The target is the HTH-type transcriptional repressor YvoA from Actinomycetes.

Target sequence: MHSDDVDYESPLPPYRQIADVIIGEIERGELSPNRPIPSEATMIQRWGGARTARRAVRYLRDHGYVYTIPQRGTYVADCSEADED

Starting minibinder sequence: SILRRLYRVKERFLRDLRKYVPGYISTTADRTNVILQDGRYVVAVDFTLRTRRGTYELHAFVYEKGDSIGVMVDIDPENELYEPIQRAIRSQ

Predicted complex (target, then binder):
């Protein structure tokens, strides 16, 4: 079983599951500060949905894990502990 | 084939939203993708649901569930459409 796949039987919405995968990668150092997260196109190939990918990125940004530079991309923030749920 | 069955369930689910969604106006399938997850097909669809209360840009996954087919919509439990959509899912 791949922990990075969406669990369609989970009560947690898919966008939250995808965000948690990326948070895990950031916390483990697999995605370094000020480096890009996977592109929207890459996320769509992995998880199948543009709207779900955008919701996941929105969640990451709202909680301080990433920042977006218009027309450049979305990058890992230096201070990823902005909020806790 | 299984892929044909998945597409049929997608179309039925999107059509059946008219039965459950209050103030229903229309559903449009904006984009459909097919992915493989653990050797099984998943049909992923971006759709737009229009109601008298507003327009909702949503995403659904249609997936193999044992010998059956399930649907999951990427929607928060707090969304006003959560319960109507869950009823449409259960009707599949």
């Amino acid at each position: 079983m791949h922990s990075d796949d969406v669990d369609y039987e989970s009560p947690l919405p898919p966008y939250r599951q995808i965000a948690d995968v990326i948070i895990g990668e950031i916390e483990r150092g697999e995605l370094s500060p000020n480096r890009p997260i996977p592109s929207e196109a890459t996320m769509i190939q992995r998880w199948g949905g543009a709207r779900t990918a955008r919701r996941a990125v929105r969640y990451l940004r709202d909680h301080g894990y990433v920042y977006t530079i218009p027309q450049r991309g979305t990058y890992v923030a230096d201070c990823s502990e902005a909020d806790e749920d | 084939s299984i892929l044909r069955r998945l597409y049929r369930v997608k179309e039925r689910f999107l059509r059946d939203l008219r039965k459950y969604v209050p103030g229903y106006i229309s559903t449009t399938a904006d984009r459909t993708n097919v992915i493989l997850q653990d050797g099984r097909y998943v049909v992923a669809v971006d759709f737009t649901l229009r109601t008298r209360r507003g327009t909702y840009e949503l995403h659904a996954f249609v997936y193999e569930k044992g010998d059956s087919i399930g649907v999951m919509v990427d929607i928060d439990p707090e969304n006003e459409l959560y319960e109507p959509i869950q009823r449409a899912i259960r009707s599949q």

The structures here are computed, not measured, so every effect on binding is a prediction.

## Mutant 1: Phe61→Met + Met72→Ile

The binder carrying Phe61→Met + Met72→Ile ranks worse than the starting design, which remains the baseline. The original residues, on the binder's third and fourth strands, both rest against the target's Tyr8 and Pro14. Ile72 keeps these partners, but Met61 trades Pro14 for Val6. Losing the broad aromatic ring may loosen the fit, although either mutation could be responsible.

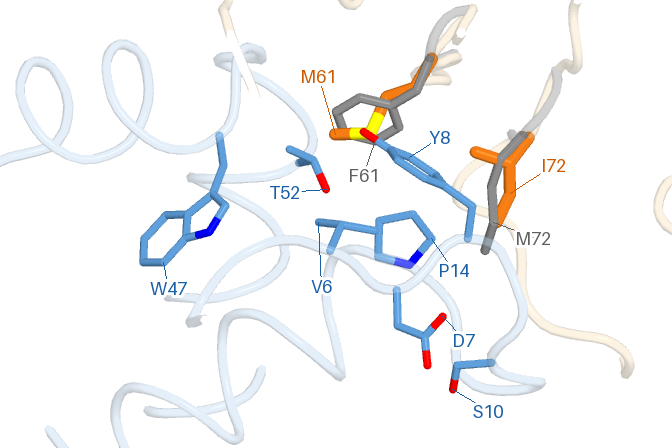
Phe61→Met + Met72→Ile near the target's Val6, Tyr8 and Pro14, with old side chains gray, new ones orange and target residues blue. The close-ups each come from a single predicted structure, whose polar contacts are dashed; some don't hold up in repeat predictions, and the text doesn't count them.

## Mutant 2: Asp30→Gly + Ile75→Val

Asp30→Gly + Ile75→Val is predicted to bind more weakly and is set aside. Gly30, on the binder's first strand, cannot form the salt bridge that aspartate makes with the target's Arg51, though the binder's Glu57 now makes one. Loop position 75 only grazes the target's Pro13 and Arg55 with either side chain. Glycine is the likelier cause, since it removes a charge and tends to destabilize strands.

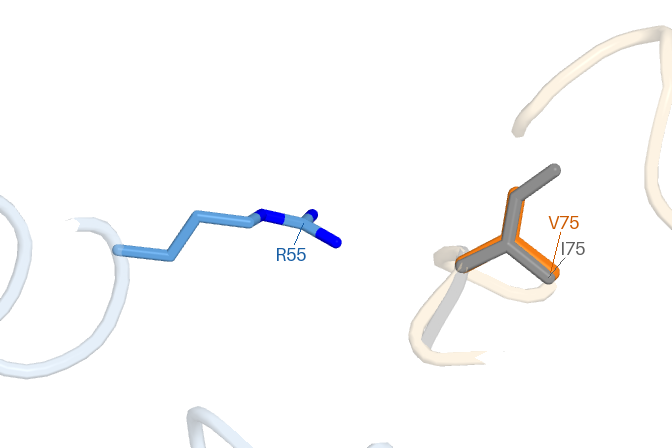
Ile75→Val beside the target's Arg55.

## Mutant 3: Asp38→Asn

Asp38→Asn ranks better and becomes the baseline. Asp38 sits in a binder loop close to the target's Asp5, placing like charges together. Asparagine is similar in size but neutral, and it only brushes the target's His2 and Asp5. Relief of repulsion probably explains the gain, which comes even though the binder's Asn33 loses a hydrogen bond to the backbone of the target's Gly48.

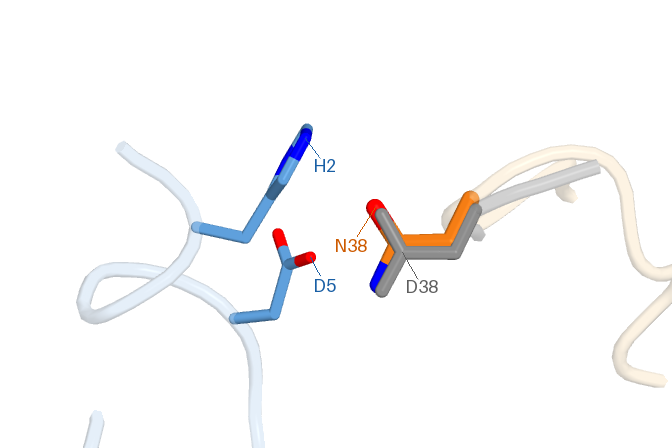
Asp38→Asn with the target's His2 and Asp5.

## Mutant 4: Met72→Phe

With Met72→Phe, the binder ranks far lower, and methionine stays. The ring keeps methionine's contacts with the target's Tyr8 and Pro14 and also reaches Val6, so the contacts alone do not explain the drop. A rigid, bulky ring may fit poorly where a flexible chain can adapt.

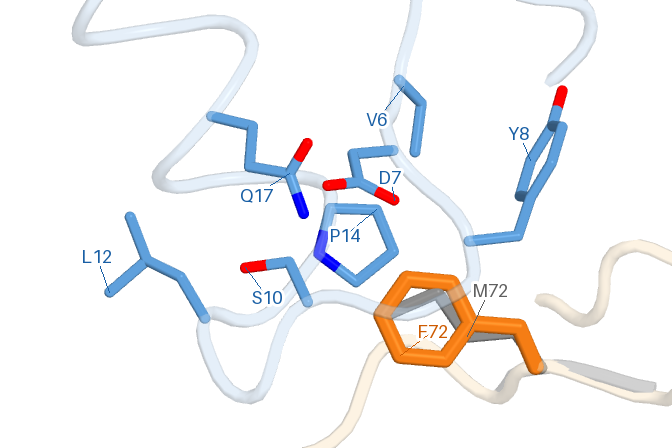
Met72→Phe among the target's Val6, Tyr8 and Pro14.

## Mutant 5: Asp30→Ser + Ile75→Arg

Asp30→Ser + Ile75→Arg is much less likely to bind, by the model, and is dropped. No reliable bound arrangement emerges, so the new contacts are unknown. Serine removes the negative charge that pairs with the target's Arg51, while arginine adds a positive charge near the target's Arg55. Either could work against binding to this basic helix.

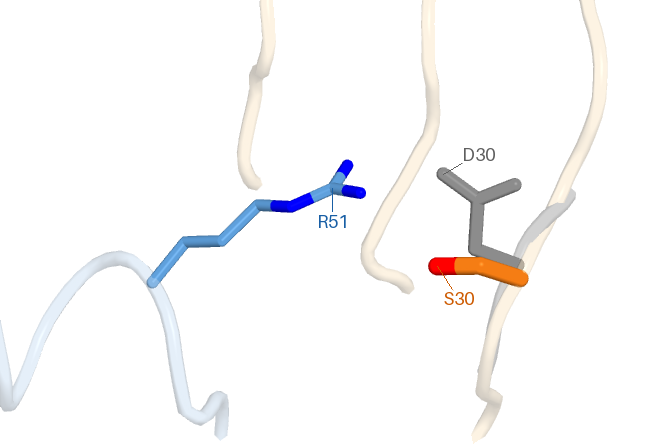
Asp30→Ser near the target's Arg51, with the mutant laid onto the baseline's pose.

## Mutant 6: Gln37→Leu + Phe47→Trp

The pair Gln37→Leu + Phe47→Trp ranks far worse, leaving the baseline unchanged. Gln37, on the binder's first strand, lies against the target's Asp5 and Tyr8 and hydrogen-bonds to Tyr8 and the Val6 backbone. Leucine retains only a nonpolar contact with Tyr8. On the second strand, Trp47 preserves a backbone hydrogen bond to the target's Arg51. Losing the glutamine amide is a plausible cause, but the larger ring could also disturb the binder's fold.

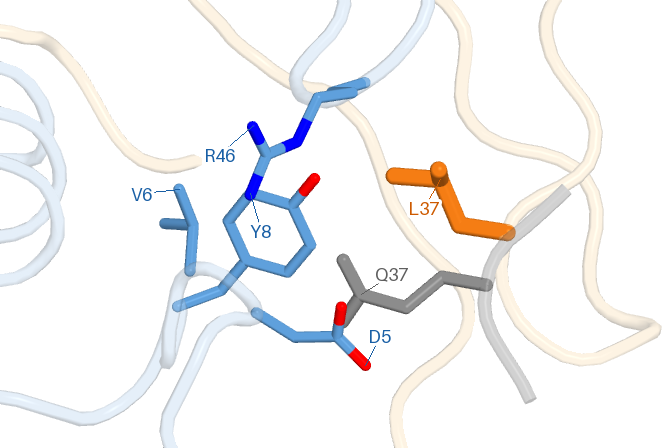
Gln37→Leu facing the target's Asp5, Val6 and Tyr8.

## Mutant 7: Asp76→Glu

Asp76→Glu is predicted to be harmful and is not kept. Either acid in this binder loop touches and hydrogen-bonds to the target's Tyr15 and forms a salt bridge with its Arg55. These unchanged contacts offer no explanation. Glutamate's extra methylene may make the same interactions more costly to hold in place.

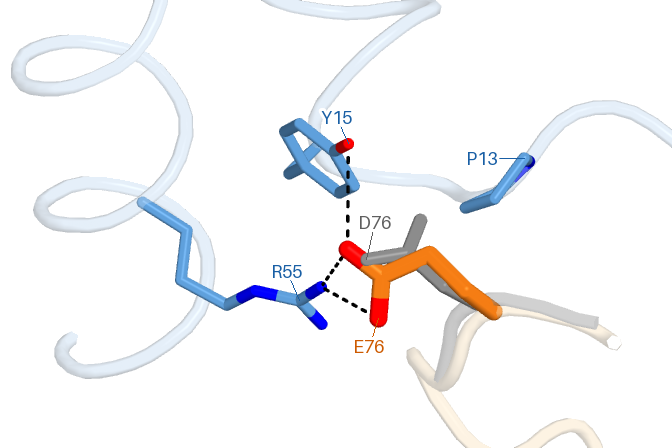
Asp76→Glu with the target's Tyr15 and Arg55.

## Mutant 8: Lys65→Arg

Lys65→Arg ranks about level with the baseline, which keeps its lysine. On the binder's third strand, both residues form a salt bridge with the target's Glu9, although arginine lies less snugly against it. The positive charge appears to matter more than the group that carries it.

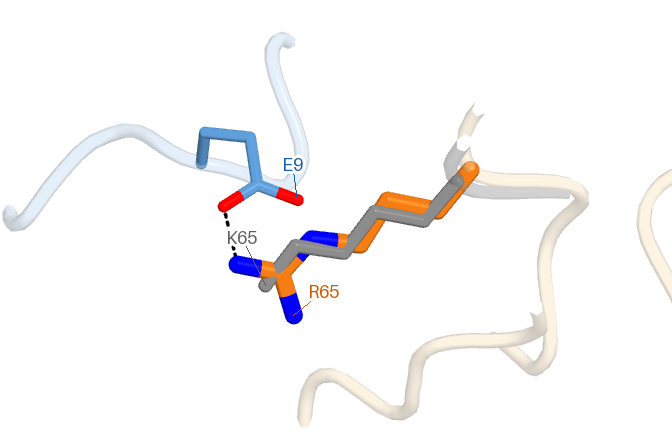
Lys65→Arg opposite the target's Glu9.

## Mutant 9: His59→Met

His59→Met is predicted to be harmless but brings no gain, so it is not adopted. Methionine takes over histidine's contacts from the binder's third strand to the target's Gly49 and Thr52. This suggests that the imidazole ring supplies nothing essential here.

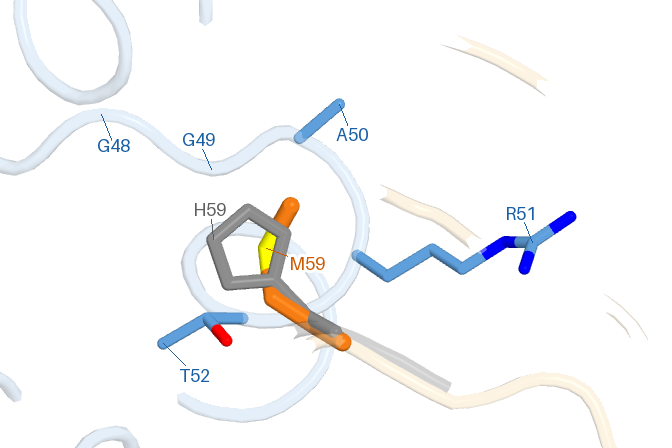
His59→Met near the target's Gly49 and Thr52.

## Mutant 10: Asp46→Glu + His59→Ser

Asp46→Glu + His59→Ser is predicted to bind more tightly, and both mutations enter the baseline. Asp46, on the binder's second strand, merely rests against the target's Arg51, whereas Glu46 lies against Ala50 and Arg51 and hydrogen-bonds to their backbone. These residues begin a helix, where exposed backbone NH groups suit a carboxylate.

Ser59 gives up histidine's close contacts and only skims the target's Arg51 and Thr52, while the binder's Phe61 now reaches the target's Gly48. The smaller residue may let the helix approach the sheet, but this comparison cannot divide the credit.

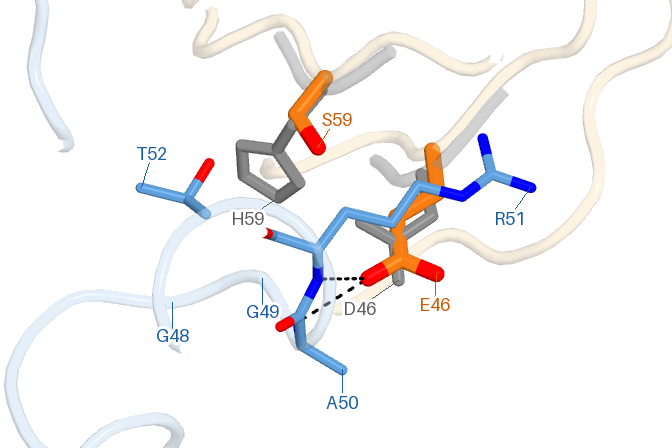
Asp46→Glu + His59→Ser beside the target's Gly49, Ala50, Arg51 and Thr52.

## Mutant 11: Ile35→Phe + Thr48→Ile

Ile35→Phe + Thr48→Ile leaves the ranking essentially unchanged, and neither mutation is retained. On the binder's first strand, Phe35 meets the target's Trp47 and Gly48 just as isoleucine does. The binder's Thr48, on the second strand, has only a marginal contact with the target's Arg51, and isoleucine has no lasting one. Both sites seem tolerant, unless opposing effects cancel.

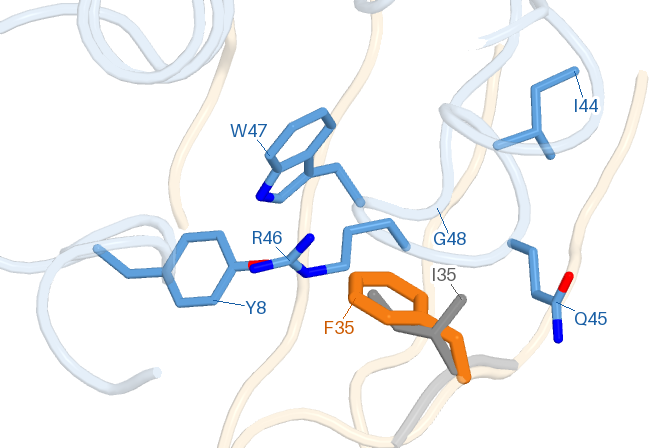
Ile35→Phe against the target's Trp47 and Gly48.

## Mutant 12: Val42→Pro + Glu46→Ala

The mutant Val42→Pro + Glu46→Ala ranks far below the baseline and is discarded. Ala46 still touches the target's Arg51 but cannot make glutamate's hydrogen bonds to the Ala50 and Arg51 backbone. Pro42 keeps valine's contact with the target's Tyr8, yet proline lacks a backbone NH and may distort the binder's second strand. Both changes could contribute.

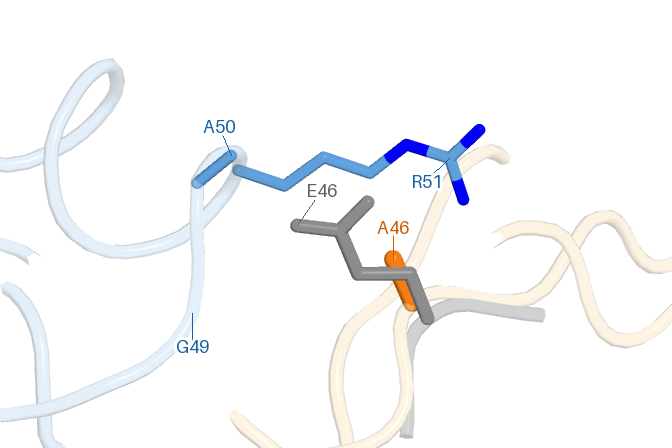
Glu46→Ala near the target's Gly49, Ala50 and Arg51.

## Mutant 13: Met72→Arg

Met72→Arg ranks about the same, so the baseline keeps methionine. Arginine preserves the contacts with the target's Tyr8 and Pro14, loses Pro13, and hydrogen-bonds to the backbone of Tyr8, Ser10 and Leu12. Meanwhile, the binder's Tyr63 loses its hydrogen bond to the Tyr8 backbone. That loss and the cost of stripping water from a charged group may offset the new bonds.

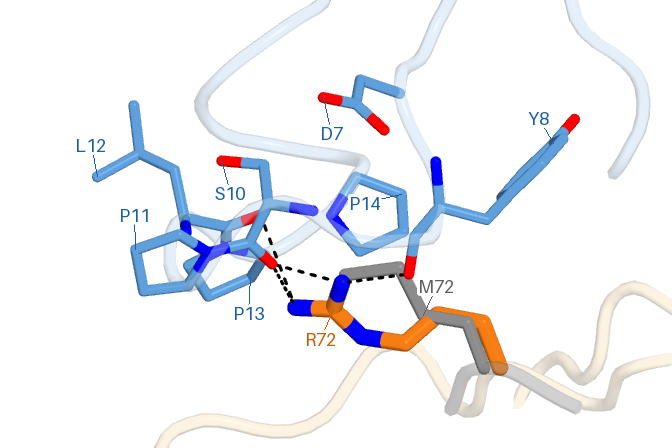
Met72→Arg beside the target's Tyr8, Ser10, Leu12 and Pro14.

## Mutant 14: Gln37→Met + Phe47→Tyr

Weaker binding is predicted for Gln37→Met + Phe47→Tyr, which is not carried forward. Met37 touches the target's Asp5, Val6, Tyr8 and Trp47 but loses glutamine's hydrogen bond to the Val6 backbone. Tyr47 keeps the backbone bond to the target's Arg51. As with leucine, nonpolar contact seems a poor substitute for the amide, though the binder's position 47 changes in both mutants and may share the blame.

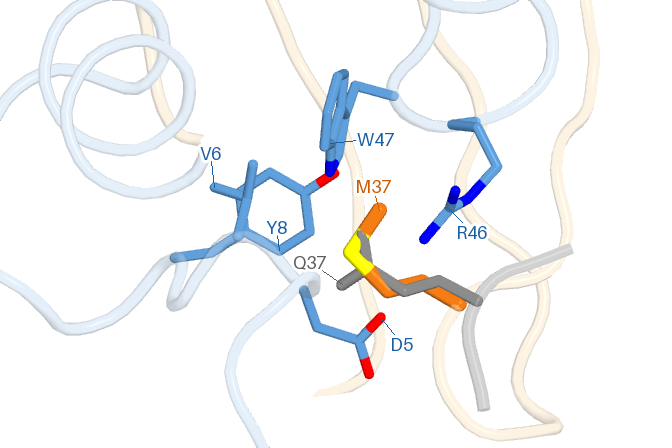
Gln37→Met among the target's Asp5, Val6, Tyr8 and Trp47.

## Mutant 15: Tyr63→Lys + Asp76→Pro

Tyr63→Lys + Asp76→Pro ranks far lower and is rejected. The model cannot place this mutant on the target with confidence. In the baseline, Tyr63 on the third strand lies against and hydrogen-bonds to the target's Tyr8 and Glu9, while Asp76 engages the target's Tyr15 and Arg55. Removing both the ring and the carboxylate probably undermines separate anchors at once.

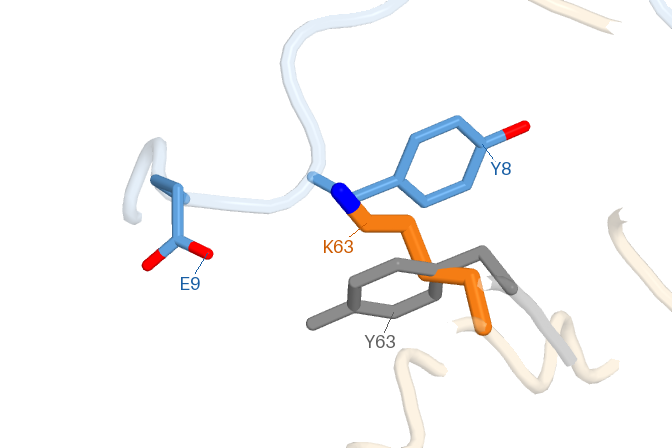
Tyr63→Lys with the target's Tyr8 and Glu9.

## Mutant 16: Val42→Ile + Asp76→Asn

Val42→Ile + Asp76→Asn is less likely to bind, by the model, and the baseline stands. Ile42 touches the target's Tyr8 as valine does. Asn76 keeps its hydrogen bond to the target's Tyr15 but loses the salt bridge to Arg55, the likelier source of the decline. Together with the glutamate result, this suggests that the site prefers both a negative charge and a short side chain.

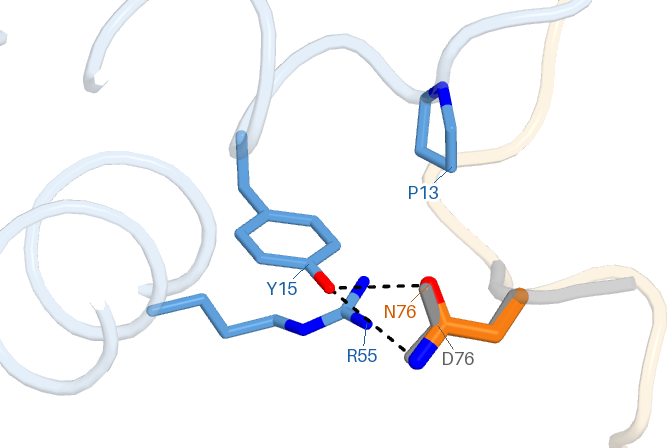
Asp76→Asn near the target's Tyr15 and Arg55.

## Mutant 17: Glu46→Asp + Met72→Arg

Glu46→Asp + Met72→Arg ranks higher and becomes the baseline. Arg72 again hydrogen-bonds to the backbone of the target's Tyr8, Ser10 and Leu12. Asp46 keeps glutamate's bonds to the target's Ala50 and Arg51 backbone and also touches Gly49. The binder's Ser59 now hydrogen-bonds to the backbone of the target's Arg51 and Thr52, although the binder's Leu58 loses its backbone bond to Arg51.

Because Met72→Arg alone is neutral, the comparison points to Glu46→Asp as helpful when Arg72 is present. With serine at binder position 59, the shorter acid may seat the target's helix more closely.

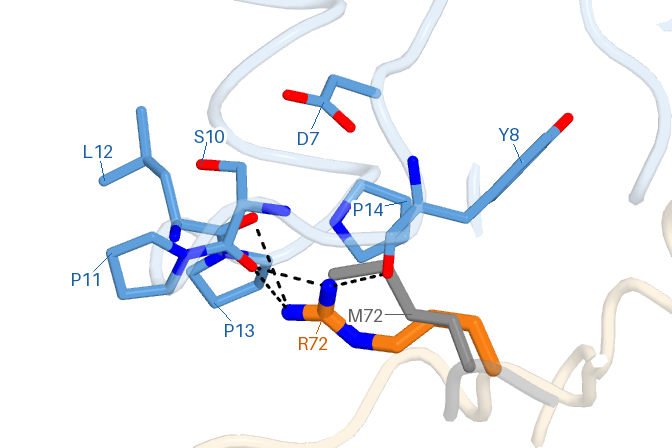
Met72→Arg alongside the target's Tyr8, Ser10, Leu12 and Pro14.

## The resulting design

Mutant 17 is the best design overall. It ranks far better than the start and has a confidently predicted interface. It carries Asp38→Asn + His59→Ser + Met72→Arg, with position 46 back at its original aspartate.

Final sequence: SILRRLYRVKERFLRDLRKYVPGYISTTADRTNVILQNGRYVVAVDFTLRTRRGTYELSAFVYEKGDSIGVRVDIDPENELYEPIQRAIRSQ

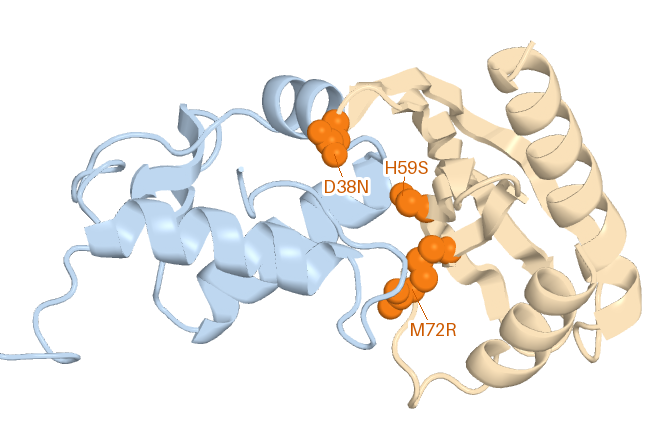
The final complex, with the target pale blue, the binder pale orange and side chains that differ from the start shown as orange spheres.

## What this target wants from a binder

The predictions favor acidic residues facing the target's helix that carries Arg51 and Arg55. The binder's Asp30 pairs with Arg51, while its Asp74 and Asp76 pair with Arg55 and hydrogen-bond to Tyr15. Asp74 is never varied, so its importance is inferred from contacts alone. At the start of that helix, the favored combination is an acid at binder position 46 and a small serine at 59, both bonding to the target's backbone.

Along the target's loop around Tyr8 and the adjoining Pro14, the predictions favor aromatic rings at binder positions 61 and 63, a glutamine amide at 37, and a long, flexible methionine or arginine at 72. Lysine or arginine at 65 complements the target's Glu9, and either isoleucine or phenylalanine at 35 appears to suit its Trp47.

The clearest things to avoid in the binder, each tested alone, are a negative charge at 38 near the target's Asp5, phenylalanine at 72 and a longer acid at 76. Paired mutations also argue, less certainly, against removing the acids at 30, 46 or 76, making 37 nonpolar, placing proline at 42 or 76, and adding a positive charge at 75.